A binder for this DnaJ-like protein from Silicimonas has to cope with a chemically mixed surface. Small hydrophobic side chains sit among serines and charged residues on a helix, with proline-containing loops nearby. The problem is to cover the greasy parts without leaving polar groups stripped of water and short of partners.

The target sequence is: MTPIERVSAKSRALATLGLETHVNQGDLKAAFRKLAFEKHPDRAQGTGDEFARITDAFRFLSDNAGQLGIPEAPPAPRVVSTRRVSRPTVEPTESVLDDLAMAECRAAFEGDVSGTVHVASRLYRTGRRLTYYVATPAGQGLNRVSVPTGDLIDTRRVCPVIVTLDSREIFGCVYEVPAADCAKSFPGARSVSFRFSQ

The starting design is a helical minibinder of 77 residues: GSEYDAWLKFYLEELEAVEKELKKFFRQNKDSKSPRKRRFSEETYEQIEEIEDMEPEEASKELSRLSIEIVEFLESQ

A model of the two together, with the target as the first chain:
Amino acid sequence: MTPIERVSAKSRALATLGLETHVNQGDLKAAFRKLAFEKHPDRAQGTGDEFARITDAFRFLSDNAGQLGIPEAPPAPRVVSTRRVSRPTVEPTESVLDDLAMAECRAAFEGDVSGTVHVASRLYRTGRRLTYYVATPAGQGLNRVSVPTGDLIDTRRVCPVIVTLDSREIFGCVYEVPAADCAKSFPGARSVSFRFSQ
Amino acid sequence: GSEYDAWLKFYLEELEAVEKELKKFFRQNKDSKSPRKRRFSEETYEQIEEIEDMEPEEASKELSRLSIEIVEFLESQ
């Protein structure tokens, strides 16, 4: 069964039980008991097929719970400090670019220092949204920023890219890379921006 | 805590596996003689990219919907 087929089968089975994602095995059992009572062949017209569907969905999810990422029901809490549990979002990450990556990005200028040149020093990432931090303030007029681009693709190479921009395109110390340039120069990214120091 | 950390890890692995399968599907079909396959592969590739920008709970629902749509498309061929 392929990954897509597994996700599809899990989703169809959960829908048959009237459940969404983020269920535990206790939720499966509770939903099945409710539906099995309501849809038992002795109680509803034409229920043989529907009861079989509900039973098959429950068996599939229960028998494959580990492979489908459906945890055991948590133990009943003796401490009610777990009032409301918010699910995590994709957490932003912030990393300092290593010295080798920065050196390769600086070398990409090949000695051409026209305008104000910058090398990114930190990367702030939320999923496929990238913000490169530049430790130097933007200069008046032409600015050129060298950044590594391999972070979202399966590569160990730095792959420096130089972006040229005018200081008038910077708003609140932030430059947003145009979508067309982002698609060409930053594989895997949904958006890219540069934050200059003040 | 540890329960949804385990769920998050599982979801990210599942997303990565589906994304790899979709990238393979797109590469195999971008030059297909079937306009229907080309359009479908392009649209699904764009949707997986959007899913990565979503909060994990919303993303998981959308991944499920997309996976069903893909299975239905393949079965209709």

Every structure and binding outcome here comes from computation, with no experiment behind it. Mutations always refer to the binder, which at the outset has no reliable predicted pose on the target.

## Variant 1: E3R+L8F+S64D

Per the model, E3R+L8F+S64D probably impairs recognition of the target. Helix 1 gets a charge reversal and a larger hydrophobic side chain, while helix 3 gains an acid. Neither design docks convincingly, so contacts cannot explain the decline, and the mutations are dropped.

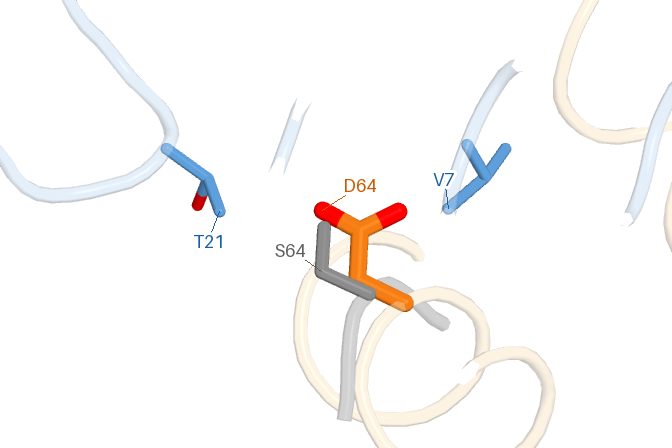
S64D near target V7 and T21, with the old binder laid onto the new pose, the old side chain gray, the new one orange and target residues blue. Each close-up shows one of several predicted models, with close polar atoms joined by dashes; the description keeps to bonds found in a majority of the models.

## Variant 2: A17R+L22Q+K23E

Introducing A17R+L22Q+K23E decreases predicted affinity. All three lie in helix 1. Trading leucine for polar glutamine may cost hydrophobic packing, but the placement remains uncertain and the charge changes could matter just as much. The starting design stays.

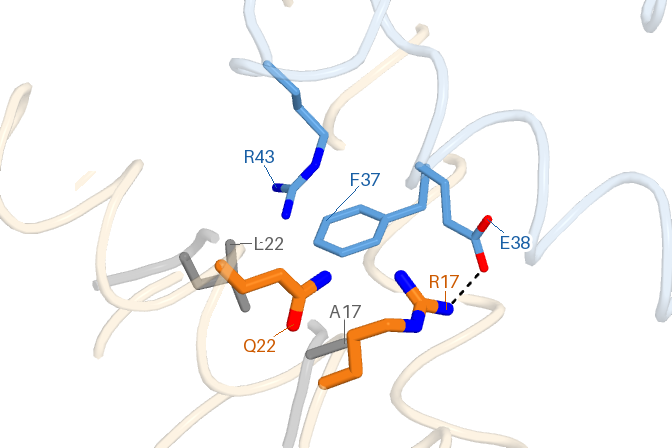
A17R and L22Q with target F37, E38 and R43, the old binder overlaid on the new pose.

## Variant 3: W7L

W7L seems to hurt binding in the model. Leucine keeps this helix 1 position hydrophobic but gives up tryptophan's broad ring and its hydrogen-bonding NH. That suggests greasiness alone is insufficient here, although there is no trustworthy pose to show why. W7 is kept.

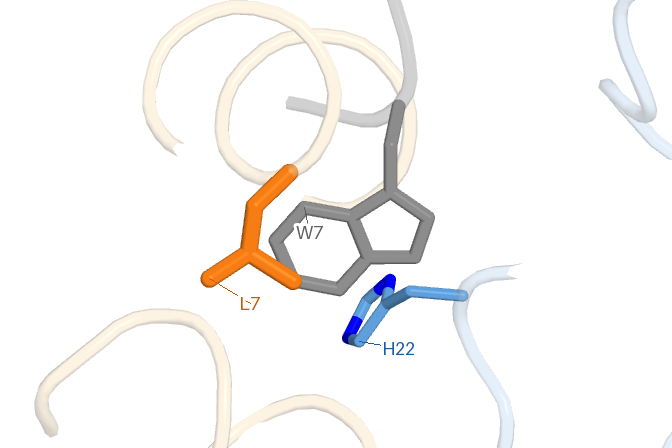
W7L beside target H22, the old binder overlaid on the new pose.

## Variant 4: L8E+E21D+E72K

L8E+E21D+E72K leaves the binder about as sticky as before, by prediction. Helix 1 gains one acid and has another shortened, and a charge flips on helix 3. With docking still unresolved, harmless changes cannot be told from ones that cancel out. None is carried forward.

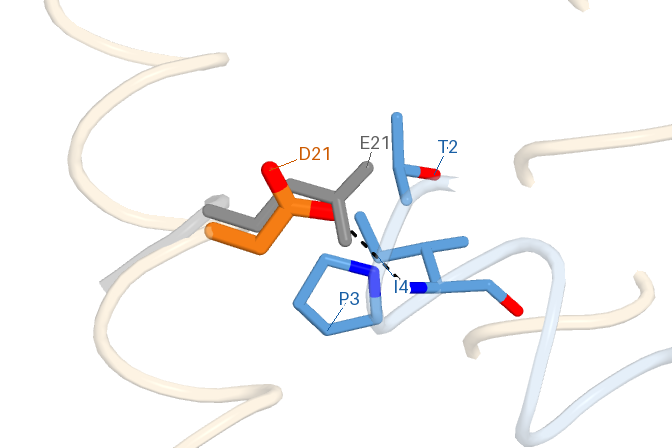
E21D with target T2, P3 and I4, the old binder overlaid on the new pose.

## Variant 5: F10L+A17M+E57P

Here's what F10L+A17M+E57P does: it lowers computed affinity. Helix 1 loses an aromatic ring and gains a methionine, while helix 3 receives a proline, which restricts the backbone. No dependable contacts point to a culprit, and the set is discarded.

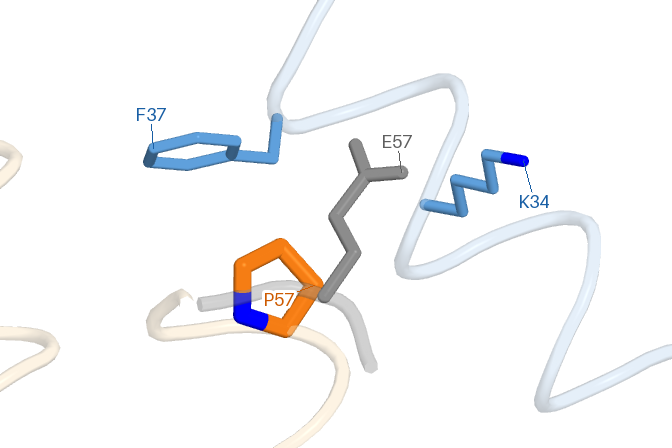
E57P with target K34 and F37, the old binder overlaid on the new pose.

## Variant 6: F10M+E75Y

With F10M+E75Y installed, the design is expected to be an inferior binder. A flexible chain replaces the ring at position 10, and tyrosine replaces an acid near the end of helix 3. The pose is again too uncertain to interpret, and the starting design remains the best design so far.

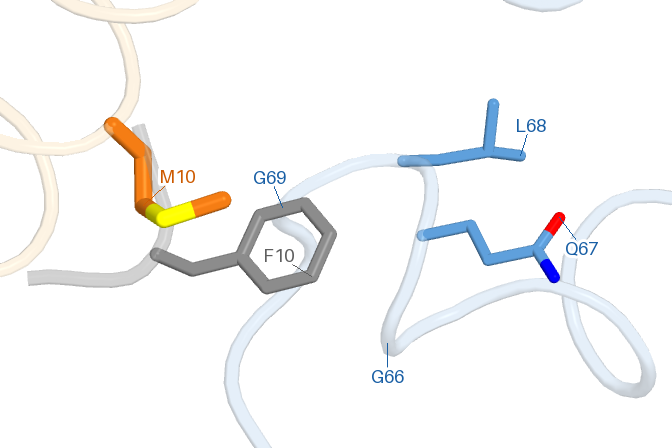
F10M with target G66, Q67, L68 and G69.

## Variant 7: E3R+A17V

E3R+A17V probably weakens recognition, according to the model. Valine is less comfortable in a helix than alanine, and arginine reverses the charge near the start of helix 1. Either could contribute, but there is no settled interface to check against, and both are dropped.

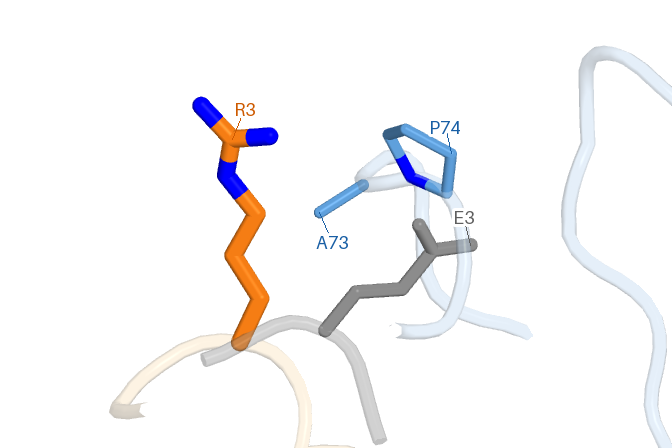
E3R with target A73 and P74, the old binder overlaid on the new pose.

## Variant 8: S67A

Introducing S67A increases predicted affinity. The binder now docks with confidence, and A67 on helix 3 rests against V7 and S8 of the target's first helix.

Chemically, only a hydroxyl has gone. A plausible reading is that a methyl group is cheaper to bury in this close contact, and alanine's preference for helices may help too. This becomes the best design so far.

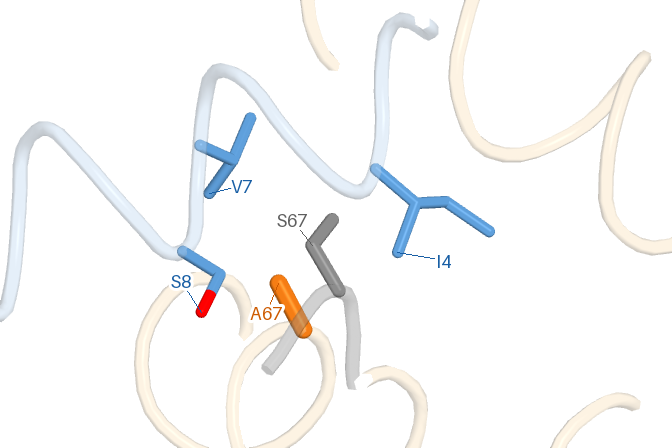
S67A with target I4, V7 and S8.

## Variant 9: W7K

W7K seems to hurt modelled binding badly. The binder's W7 lies against target H22, and with lysine in its place the design no longer docks reliably. Since leucine also fares worse here, the likely requirement is a large, flat ring to lay against the histidine. W7 stays.

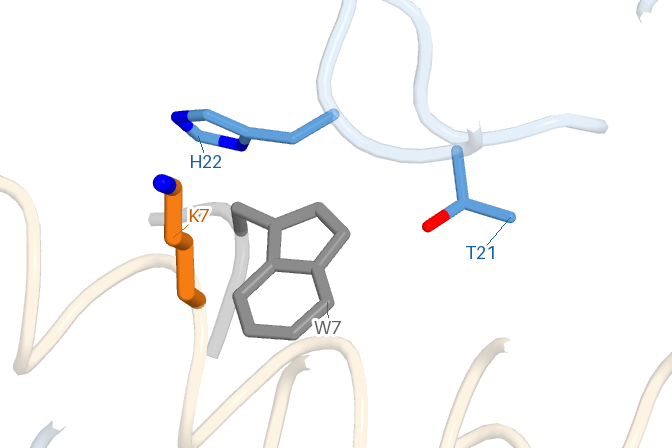
W7K with target T21 and H22, the variant overlaid on the earlier design's pose.

## Variant 10: E14F+P56V

E14F+P56V renders the binder far less sticky in the prediction. Beforehand, E14 touches target V7, while P56 on helix 3 has no consistent partner. Afterward, the pose is uncertain. Phenylalanine may fit poorly where glutamate sits, or removing proline may alter the start of helix 3. Neither mutation is kept.

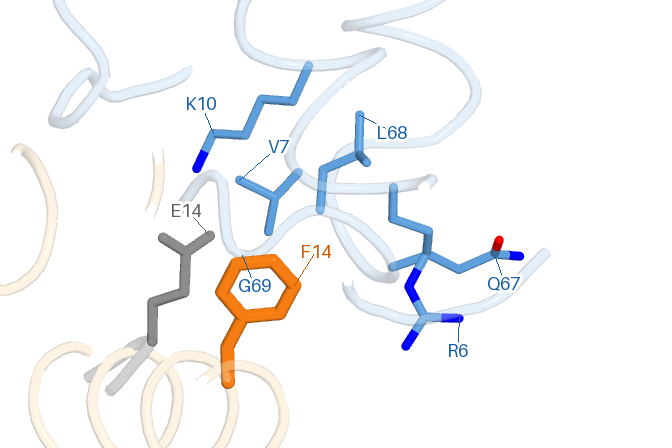
E14F with target R6, V7, K10, Q67, L68 and G69.

## Variant 11: F10E+E52D+E57M

The computed effect of F10E+E52D+E57M is lower affinity. F10 covers target L68 and G69, whereas E10 reaches only G69. On helix 2, E52 merely grazes target R128, while D52 forms salt bridges to R128 and R190. M57 gains contact with target H22, and as the pose shifts, binder E14 pairs with target K10 and binder E55 meets target P88.

The new contacts do not add up to a gain, perhaps because exposed salt bridges repay too little for lost aromatic packing. The variant is set aside.

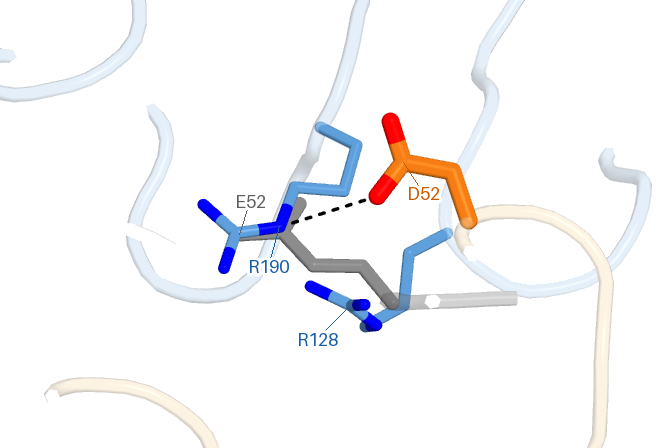
E52D with target R128 and R190.

## Variant 12: F10M+I68P

With F10M+I68P in place, the model expects a poorer binder. F10 gives up its ring at target L68 and G69, and proline replaces an isoleucine nestled against target S8, S11 and R12. No reliable pose survives. Proline within helix 3 probably disrupts its backbone hydrogen bonds, though F10M may share the blame. Both are dropped.

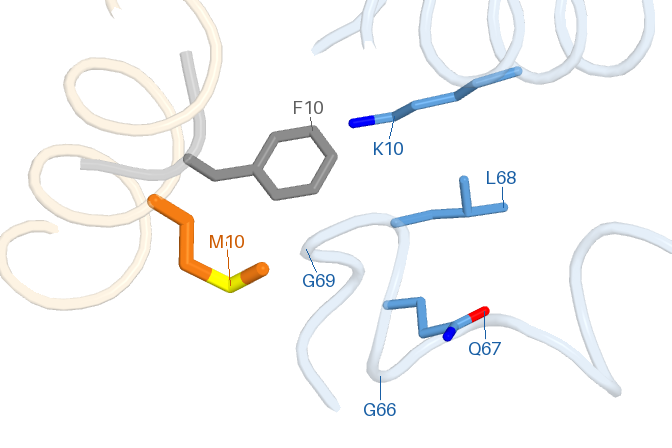
F10M with target K10 and G66 through G69.

## Variant 13: E52V+E57K

Per the model, E52V+E57K probably enhances recognition. V52 only brushes target R128, as the glutamate does, but K57 reaches target H22, where E57 has no lasting contact. The pose shifts, bringing binder E3 against target P71 and binder Y4 against H22, while W7 hydrogen-bonds to the backbone of target T21.

Touching H22 is unlikely to be the whole story, since M57 does that too. Removing two acids may instead let the binder settle differently. Both mutations join S67A in the best design so far.

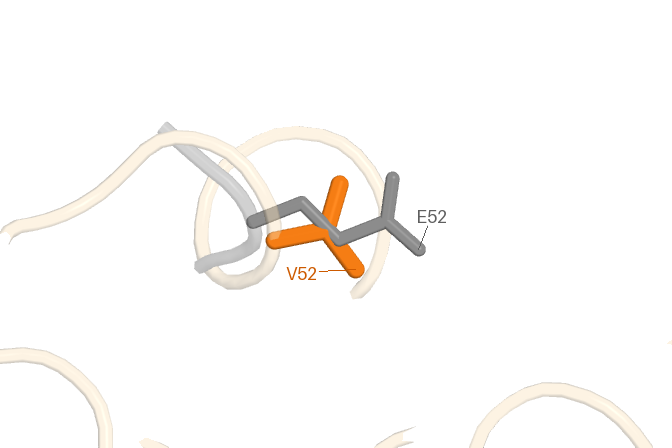
E52V, the old binder overlaid on the new pose, with no target residue near enough to draw.

## Variant 14: E3W+Y4R+A17E

Introducing E3W+Y4R+A17E greatly increases predicted affinity. E3 touches target P71 and P74, and W3 keeps both while extending to H22, V23 and N24, so one ring system spans two loops. R4 retains tyrosine's contact with target H22 but loses D154. E17 preserves alanine's contact with target P3 and adds a salt bridge to R6.

In the adjusted pose, W7 leans on target T21, and F10 moves from target Q67 and L68 to P71. Wider aromatic coverage and a matched charge are both plausible contributors, but their effects cannot be separated. All three mutations are carried forward.

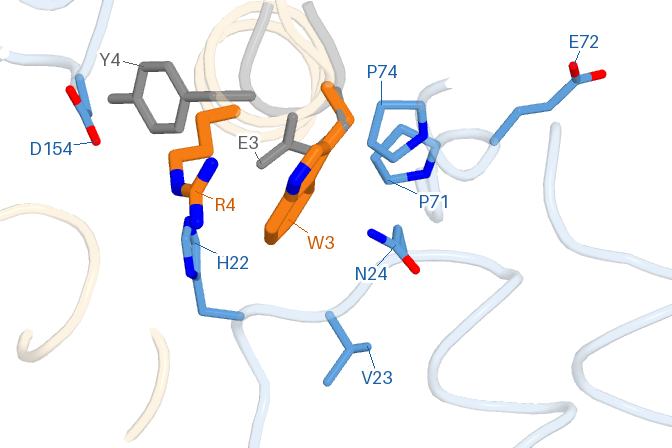
E3W and Y4R with target H22, V23, N24, P71, E72, P74 and D154.

## Variant 15: F10T+E14D+S60D

F10T+E14D+S60D appears to damage predicted binding severely. In the best design so far, F10 lies on target G69 and P71, E14 touches target V7 and pairs with K10, and S60 hydrogen-bonds to target T21. The variant has no dependable pose. Threonine may be too small, D14 too short, or D60 unwelcome near the target's acidic E20. None is kept.

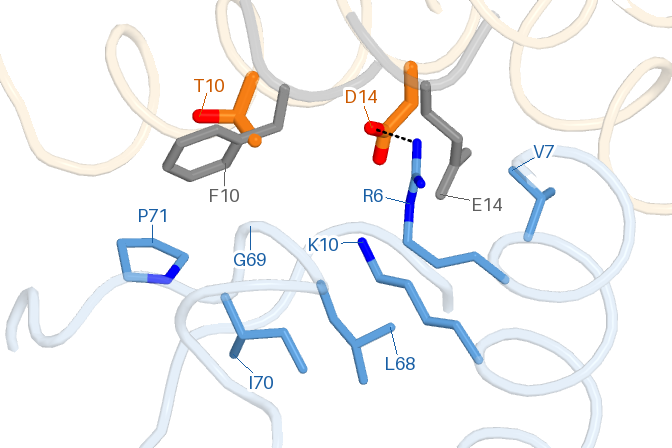
E14D and F10T with target R6, V7, K10 and L68 through P71.

## What this target wants

The best design overall is variant 14, which carries E3W+Y4R+A17E+E52V+E57K+S67A. It has a confidently modelled interface and is predicted to bind far better than the start.

Its sequence is: GSWRDAWLKFYLEELEEVEKELKKFFRQNKDSKSPRKRRFSEETYEQIEEIVDMEPKEASKELSRLAIEIVEFLESQ

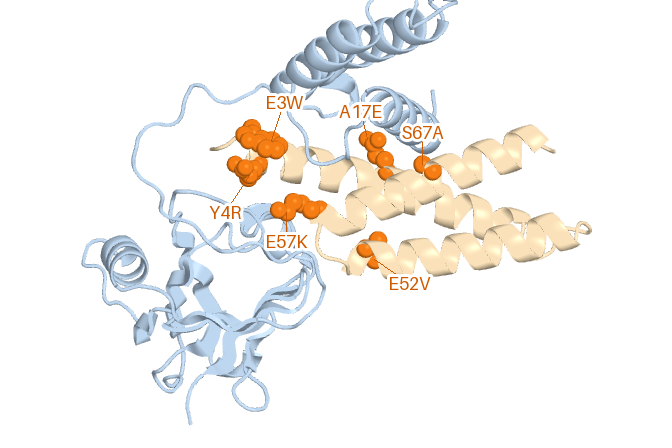
The whole final complex, with the target pale blue, the binder pale orange and side chains that differ from the start as orange spheres.

The predictions favor aromatic side chains at binder positions 3, 7 and 10, spread over the target loops around H22 and P71. The evidence is cleanest for W7, where both single replacements fare worse. W3 arrives in company, and the replacements of F10, all in losing variants, are never tested alone.

Against the target's first helix, the predictions favor a small nonpolar residue at position 67, with binder V18, L22, I68, I70 and V71 supplying further packing. Around them, binder acids E14, E17 and E72 pair with target K10, R6 and R12, and binder D53 pairs with target R129 and R190. Binder S60 and K61 offer polar partners to target T21 and E20, and V52 with K57 is preferred to the original glutamates.

The changes to avoid, on this evidence, are shrinking or charging the aromatic positions, restoring the hydroxyl at 67 and, less certainly, replacing E14 or putting proline inside helix 3. Extra salt bridges are no guarantee of improvement: the predictions favor them where the aromatic packing is also preserved.